Recognition of a stress-response A/B barrel protein by a helical minibinder

The binder covered a surface of helical and strand residues on a stress-response A/B barrel domain-containing protein from Glycine subgen. Soja. This surface mixed small polar side chains with hydrophobic ones and carried charges of both signs. All structures and binding outcomes here were predicted by computation, and none was measured.

Target sequence: MGEFKHFVIVKFKEGVAVDDLTKGMEKLVSEIHAVKSFEWGQDIESLDVLRQGFTHAFLMTFNKKEDFVAFQSHPNHVEFSTKFSAAIENIVLLDFPSTLVKAPA

Starting binder, 94 residues: HSKKLTKNGETEEELKARKKKLKKNLLKYYKNLIEIIIRQLARQELSLPGGDEAEVEKELEELKEEMEEVLEERIEEMVEEIVELEAERRKIAQ

Predicted starting complex, target first:
Amino acid sequence: MGEFKHFVIVKFKEGVAVDDLTKGMEKLVSEIHAVKSFEWGQDIESLDVLRQGFTHAFLMTFNKKEDFVAFQSHPNHVEFSTKFSAAIENIVLLDFPSTLVKAPA
Amino acid sequence: HSKKLTKNGETEEELKARKKKLKKNLLKYYKNLIEIIIRQLARQELSLPGGDEAEVEKELEELKEEMEEVLEERIEEMVEEIVELEAERRKIAQ
């Protein structure tokens, strides 16, 4: 019964106010206690062909799968997802139980 | 009426209501994701030589309907899996 991960990489549509969306996502996570941790970033290192147009990655960690489903089905998340999805050009989404091999220092 | 509790510690009515809410919210979320994928496929198909906008639209609408049918079945399975996991964890925690 390990942690569960929600991993999303996206390319936003042109002209989207990305800062507003990422701040909105940070607020959403603060409202939903099922989320154990959340981190995100914009790519700065990958060659364009390697990142295939994607620009941002988002990683949420849950203590268990039930917490992930509670987040996914939360009314605030559903409401935010309508706004978020309208801003997205491309998406890849992975939801998986994590295998911890090397613990953080 | 006496209250009977399911394995999850809820009445039958409470469990049914919670399942209904889970299905509704999950369906709305995943339909938003399907819409992203359909738009992505449309851009790819119309960028190719010989792309017929009307034909691509028809094919993608059919695909969307198929994806939504599979989604509804999958969400039903997901909700039942979660309910069973919650019951198992409740049993272990005792």
């Amino acid at each position: 019964m390990g942690e569960f991960k929600h991993f999303v990489i996206v390319k936003f549509k042109e002209g989207v106010a990305v800062d507003d969306l990422t701040k909105g996502m940070e607020k959403l996570v603060s409202e939903i206690h099922a989320v154990k941790s959340f981190e995100w970033g914009q790519d700065i290192e990958s060659l364009d062909v390697l990142r295939q147009g994607f620009t941002h990655a988002f990683l949420m960690t849950f203590n268990k799968k039930e917490d992930f489903v509670a987040f996914q089905s939360h009314p605030n998340h559903v409401e935010f997802s309508t706004k978020f999805s309208a801003a997205i050009e491309n998406i890849v989404l992975l939801d998986f139980p994590s295998t911890l091999v090397k613990a953080p220092a | 009426h006496s209250k009977k509790l399911t394995k999850n510690g809820e009445t039958e009515e409470e469990l049914k209501a919670r399942k209904k809410k889970l299905k509704k919210n999950l369906l709305k979320y995943y339909k938003n994701l399907i819409e992203i994928i359909i738009r992505q496929l449309a851009r790819q198909e119309l960028s190719l030589p010989g792309g017929d906008e009307a034909e691509v639209e028809k094919e993608l609408e059919e695909l969307k309907e198929e994806m939504e049918e599979v989604l509804e079945e999958r969400i039903e399975e997901m909700v039942e899996e979660i309910v069973e996991l919650e019951a198992e964890r409740r049993k272990i925690a005792q």

The binder's first helix ran along the target from Gln72 to Ile91, while its second met target Lys64, Lys65, Glu66 and Val69. Each round changed the incumbent, the best design up to that point.

Round 1. The predicted affinity of R39T/L85V/R89L came out far behind the starting design's. Binder Arg39 had hydrogen-bonded to the backbone of target Ser85 and Ile88, while binder Leu85 and Arg89 had rested against target Glu66, the arginine forming a salt bridge. Leucine could not replace that charge, but the variant could not be placed reliably, leaving the cause uncertain.

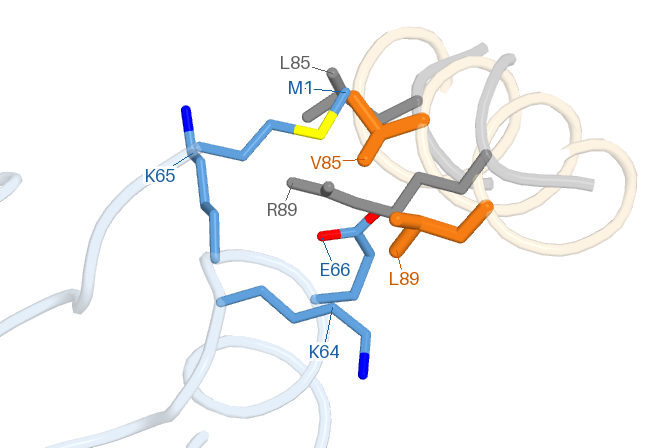
L85V and R89L near target Lys64, Lys65 and Glu66, with the variant laid onto the earlier pose; old side chains are gray, new ones orange and target residues blue. In every panel, a dashed line is a polar contact in that particular model; the text follows the consensus of the predictions, so the two can differ.

Round 2. K28Y/I36M/I82V was a predicted setback for binding. Binder Tyr28 and Met36 kept their predecessors' partners, but the shorter Val82 retained target Val69 while losing Glu66. Binder Arg39 also lost its hydrogen bond to target Ile88. Either loss may have mattered.

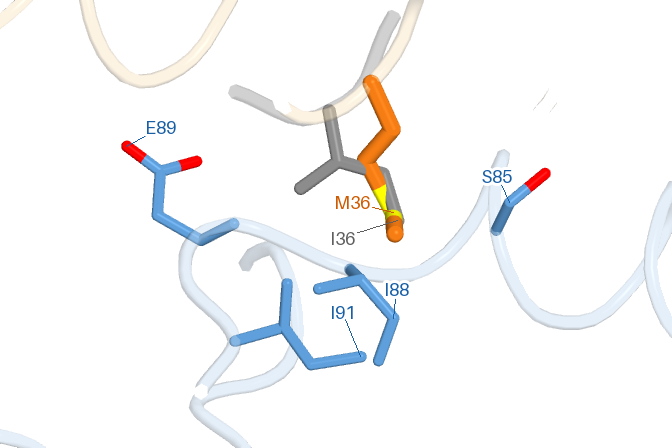
I36M beside target Ser85, Ile88 and Ile91.

Round 3. With K28R/I37V/R89Q, the modelled association seemed to deteriorate. Binder Arg28 added a hydrogen bond to target Thr82, and position 37 remained marginal. Neutral Gln89, however, gave up the salt bridge to target Glu66, and binder Arg39 again let go of target Ile88. These losses apparently outweighed the new bond.

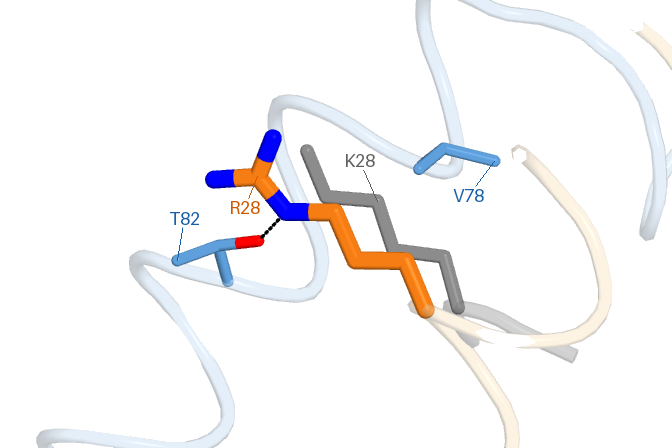
K28R with target Val78 and Thr82.

Round 4. With I36V/L41R/Q44E in place, predicted binding was stronger, and this variant became the incumbent. Binder Val36 kept isoleucine's contacts with target Ser85, Ile88 and Ile91 and added Asn90, perhaps because a smaller side chain let the helix settle closer. Binder Glu81 gained packing against target Lys65, although Arg43 lost a hydrogen bond to target Asn90. Positions 41 and 44 made no lasting contact before or after, but an indirect contribution could not be excluded.

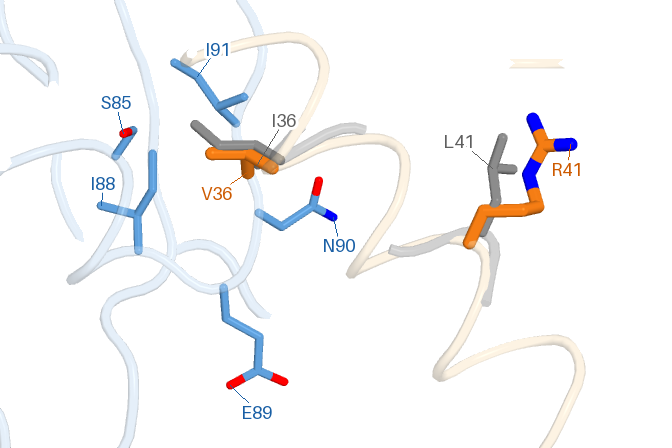
I36V and L41R, shown with target Ser85, Ile88, Asn90 and Ile91.

Round 5. Changed by N25Q/K28R/E86Q, the binder was expected to bind much less strongly. Its Asn25 had hydrogen-bonded to the backbone of target Ser73; glutamine, one methylene longer, only grazed that region. Binder Arg28 again reached target Thr82, and position 86 had little contact to lose. Binder Asn32 lost its bond to target Ser81 and the second helix shed some packing, suggesting a wider disturbance.

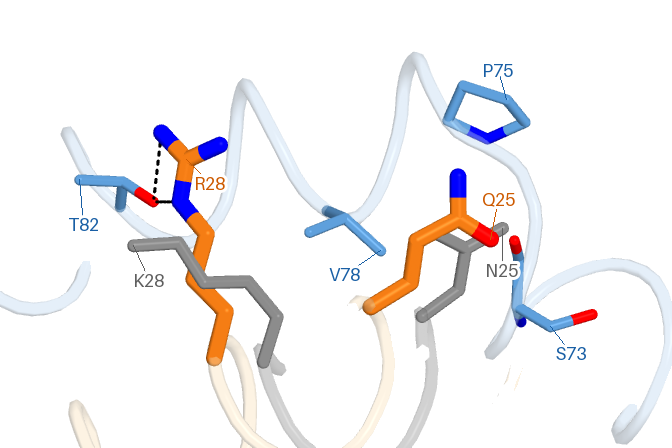
N25Q and K28R near target Ser73, Pro75, Val78 and Thr82.

Round 6. Carrying L26Y/Y29Q/R39K, the binder was predicted to bind far worse. Its Tyr29 had lain against target Gln72, His77 and Ser81; glutamine hydrogen-bonded to the last two but lacked the ring's broad face. Binder Tyr26 and neighbouring Asn25 both lost target Ser73, and Lys39 did not keep arginine's backbone bonds. The new polar contacts seemed poor compensation.

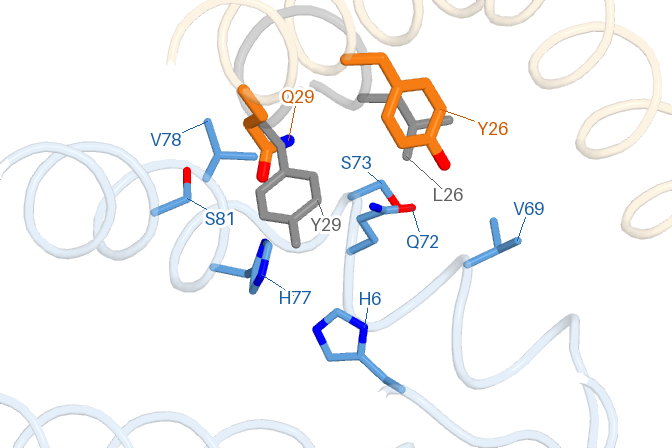
Y29Q and L26Y among target Gln72, Ser73, His77, Val78 and Ser81.

Round 7. The computed affinity of K28T/Y29D/E81Y fell far behind the incumbent's. The changes removed the binder's ring at 29, its lysine against target Val78 and the charge that paired with target Lys65. Burying a short aspartate in place of tyrosine was probably costly, though no dependable pose emerged to show it.

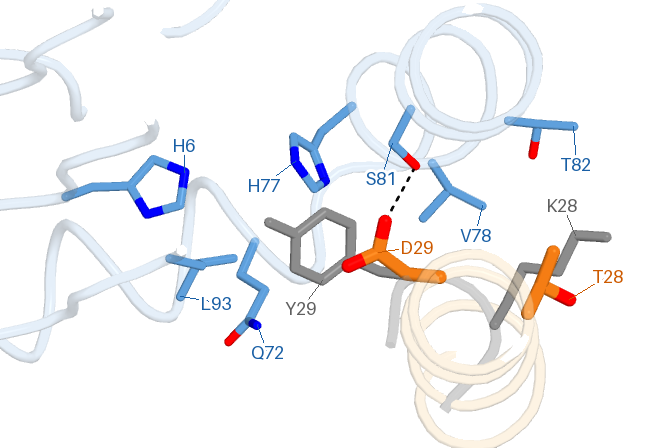
Y29D and K28T with target Gln72, His77, Val78 and Ser81.

Round 8. K28A/L33V/E35D was a predicted improvement for binding and became the incumbent. Binder Leu33 had only brushed target Ile91 and Leu93, whereas valine packed against Leu93, a suitable hydrophobic partner. Binder Ala28 relinquished most contact with target Val78, so a long side chain there appeared dispensable. Position 35 stayed off the interface, and binder Glu81 kept its salt bridge to target Lys65 but lost the packing. No one change could be credited alone.

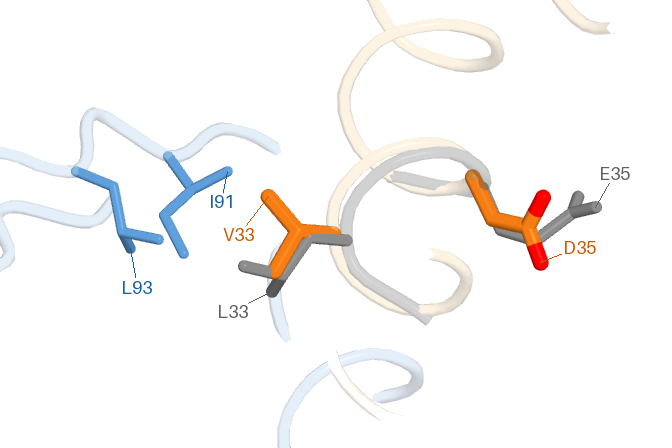
L33V and E35D, shown with target Ile91 and Leu93.

Round 9. With R43F/I82Y/L85P, the predicted association weakened. Binder Phe43 could not supply arginine's hydrogen bond to the backbone of target Glu89. In the second helix, Tyr82 kept target Glu66 and Val69 but lost Lys65, and Pro85 lost Glu66. Proline, lacking an amide hydrogen, may also have distorted that helix.

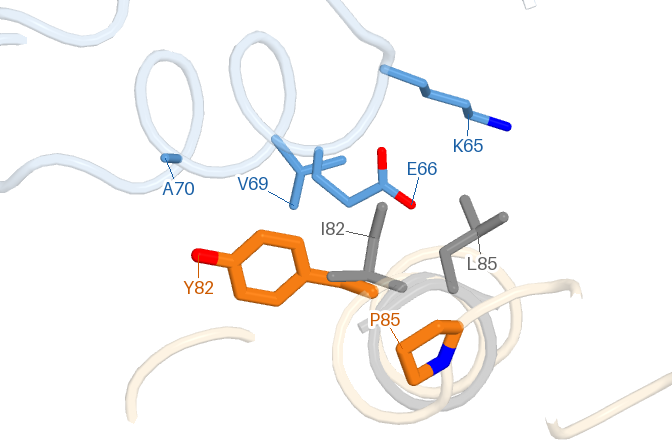
I82Y and L85P facing target Lys65, Glu66 and Val69.

Round 10. With K23R/L85F/R89E in place, modelled binding was weaker than the incumbent's. Binder position 23 stayed away from the target, and Phe85 extended its packing from target Glu66 to Lys64. The charge reversal at binder position 89 erased the salt bridge and packing there, plausibly because target Glu66 repelled another carboxylate.

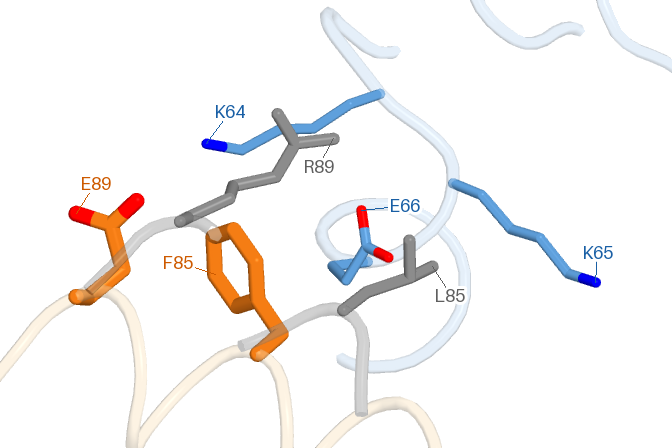
L85F and R89E beside target Lys64 and Glu66.

Round 11. L22F/Y29E/I37A was expected to make the binder hold the target much less tightly. Binder positions 22 and 37 had been peripheral. Its Glu29 touched target His77 and hydrogen-bonded to Ser81 but lost Gln72, while binder Asn32 lost its own bond to Ser81. Again, a polar group seemed an inadequate substitute for the ring.

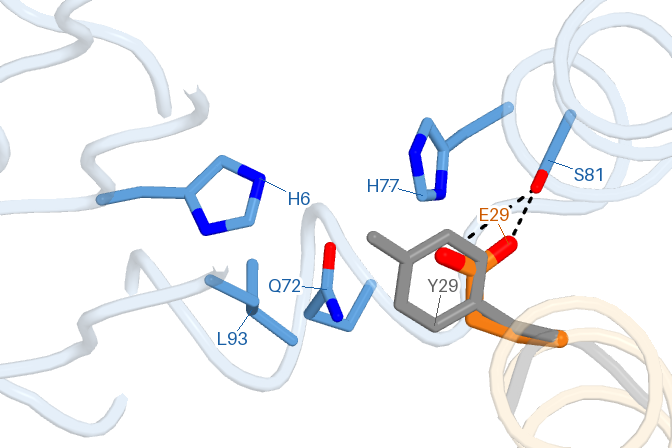
Y29E with target Gln72, His77 and Ser81.

Round 12. The Y29L/Y30N/R43N variant bound far worse in the prediction. Binder Leu29 kept target Gln72 and His77 but fell short of Ser81, hinting that hydrophobicity alone was insufficient. Both asparagines were apparently too short: binder position 30 lost tyrosine's hydrogen bond to target Gln72, and position 43 lost target Glu89.

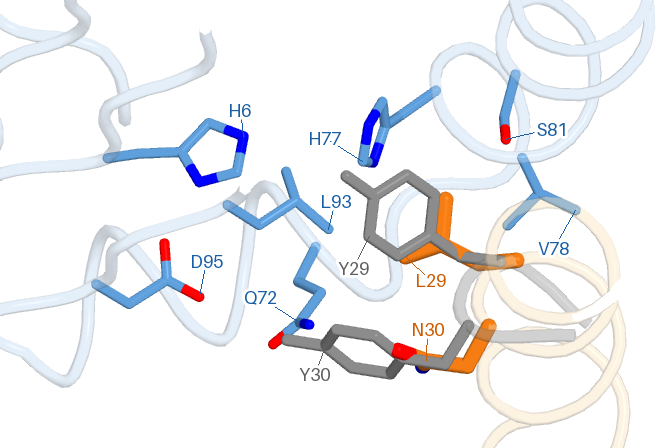
Y29L and Y30N near target Gln72, His77 and Ser81.

Round 13. In predicted affinity, N32R/I37R/R43Y trailed the incumbent. Binder Asn32 had hydrogen-bonded to both target Ser81 and Thr82; arginine touched both but bonded only to Thr82. Binder Arg37 gained a bond to the backbone of target Ile91, which seemingly did not offset that loss and Tyr43's detachment from target Glu89.

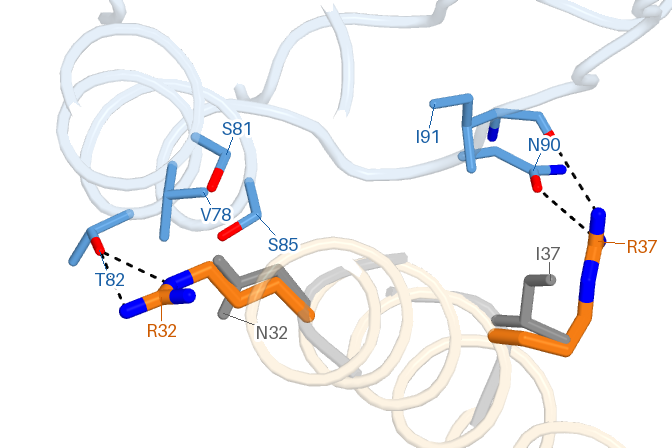
N32R and I37R with target Ser81, Thr82 and Ile91.

Round 14. L26S/Q40H/R89D set computed binding back. Binder Ser26 lost most of leucine's packing on target Gln72 and Ser73, and Asp89 paired with target Lys64 but sat near the like-charged Glu66. Both effects probably counted against the variant, even though binder His40 added hydrogen bonds to target Glu89 and Asn90, and binder Arg43 traded its backbone bond to Glu89 for a salt bridge.

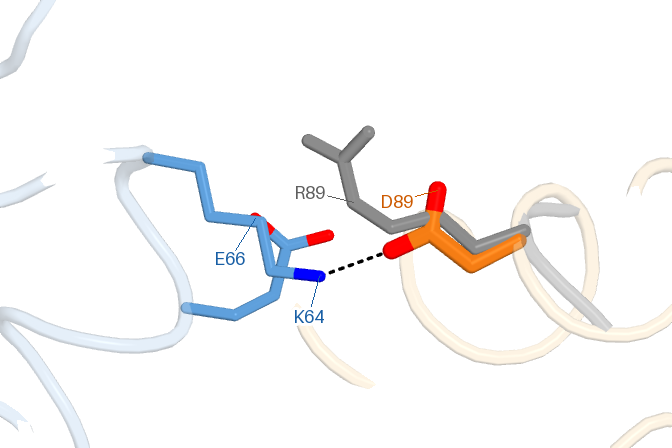
R89D with target Lys64 and Glu66.

Round 15. With Y30N/Q40R/L85K, the modelled association deteriorated sharply. Binder Arg40 added a hydrogen bond to target Asn90 and Lys85 still lay against target Glu66, though binder Ile82 lost target Lys65. As in round 12, binder Asn30 lost the bond to target Gln72. That recurrence implicated the tyrosine, but the contacts did not fully explain so large a drop.

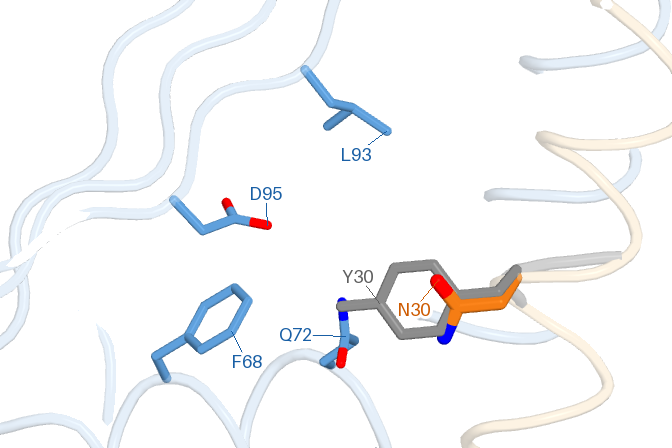
Y30N near target Phe68, Gln72, Leu93 and Asp95.

Round 16. With N32S/V36Q/L85Y in place, predicted binding was far weaker. The changes shortened the binder's link to target Ser81 and Thr82, put a polar amide where valine had met target Ile88 and Ile91, and enlarged the residue against target Glu66. Any could have interfered, and no reliable pose was found to distinguish them.

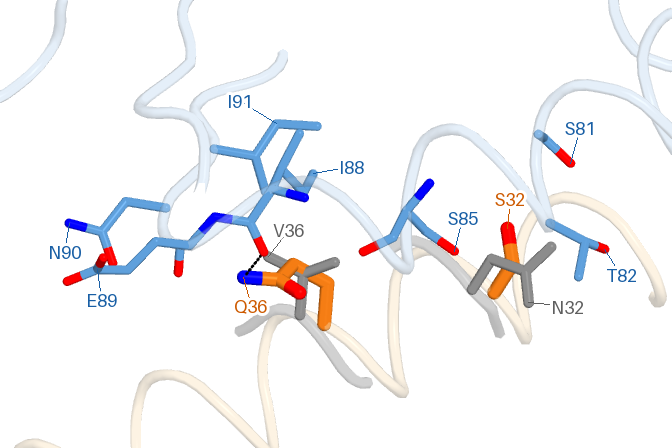
V36Q and N32S with target Ser81, Thr82, Ser85, Ile88 and Ile91.

The best design overall came from round 8 and carried K28A/L33V/E35D/I36V/L41R/Q44E. It was predicted to bind far better than the starting design, through a confidently modelled interface.

Final binder: HSKKLTKNGETEEELKARKKKLKKNLLAYYKNVIDVIIRQRAREELSLPGGDEAEVEKELEELKEEMEEVLEERIEEMVEEIVELEAERRKIAQ

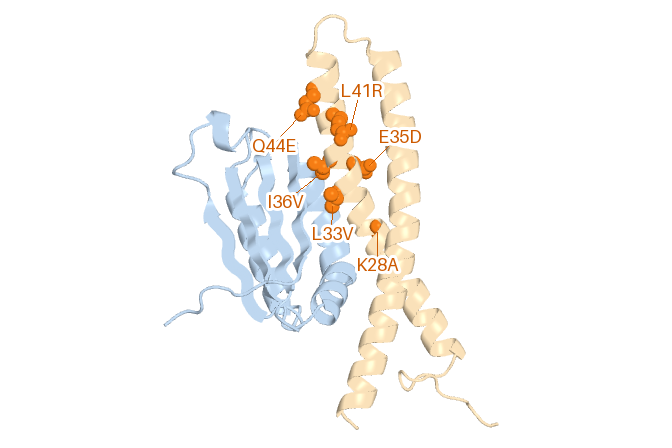
The whole final complex, with the target pale blue, the binder pale orange and side chains that differ from the start as orange spheres.

Because changes always came in groups, preferences at single positions remained inferences. On the binder's first helix, the predictions favored tyrosine at 29 against target Gln72, His77 and Ser81, and tyrosine at 30 bonding to Gln72. They favored asparagine at 25 for the backbone of target Ser73, leucine beside it at 26, and asparagine at 32 for target Ser81 and Thr82. Compact valines at 33 and 36 suited the hydrophobic strip of target Leu93, Ile88 and Ile91, and alanine sufficed at 28. Binder Gln40 covered target Asn90, and arginine at 43 supplied a long hydrogen-bond donor for the backbone of target Glu89.

On the second helix, they favored complementary charges, binder Glu81 for target Lys65 and binder Arg89 for target Glu66, with aliphatic Ile82 and Leu85 packing between them. They disfavored replacing either tyrosine, losing the arginine at 43, and putting a neutral or acidic residue at 89. New hydrogen bonds repeatedly failed to improve predicted binding when established contacts were lost alongside them.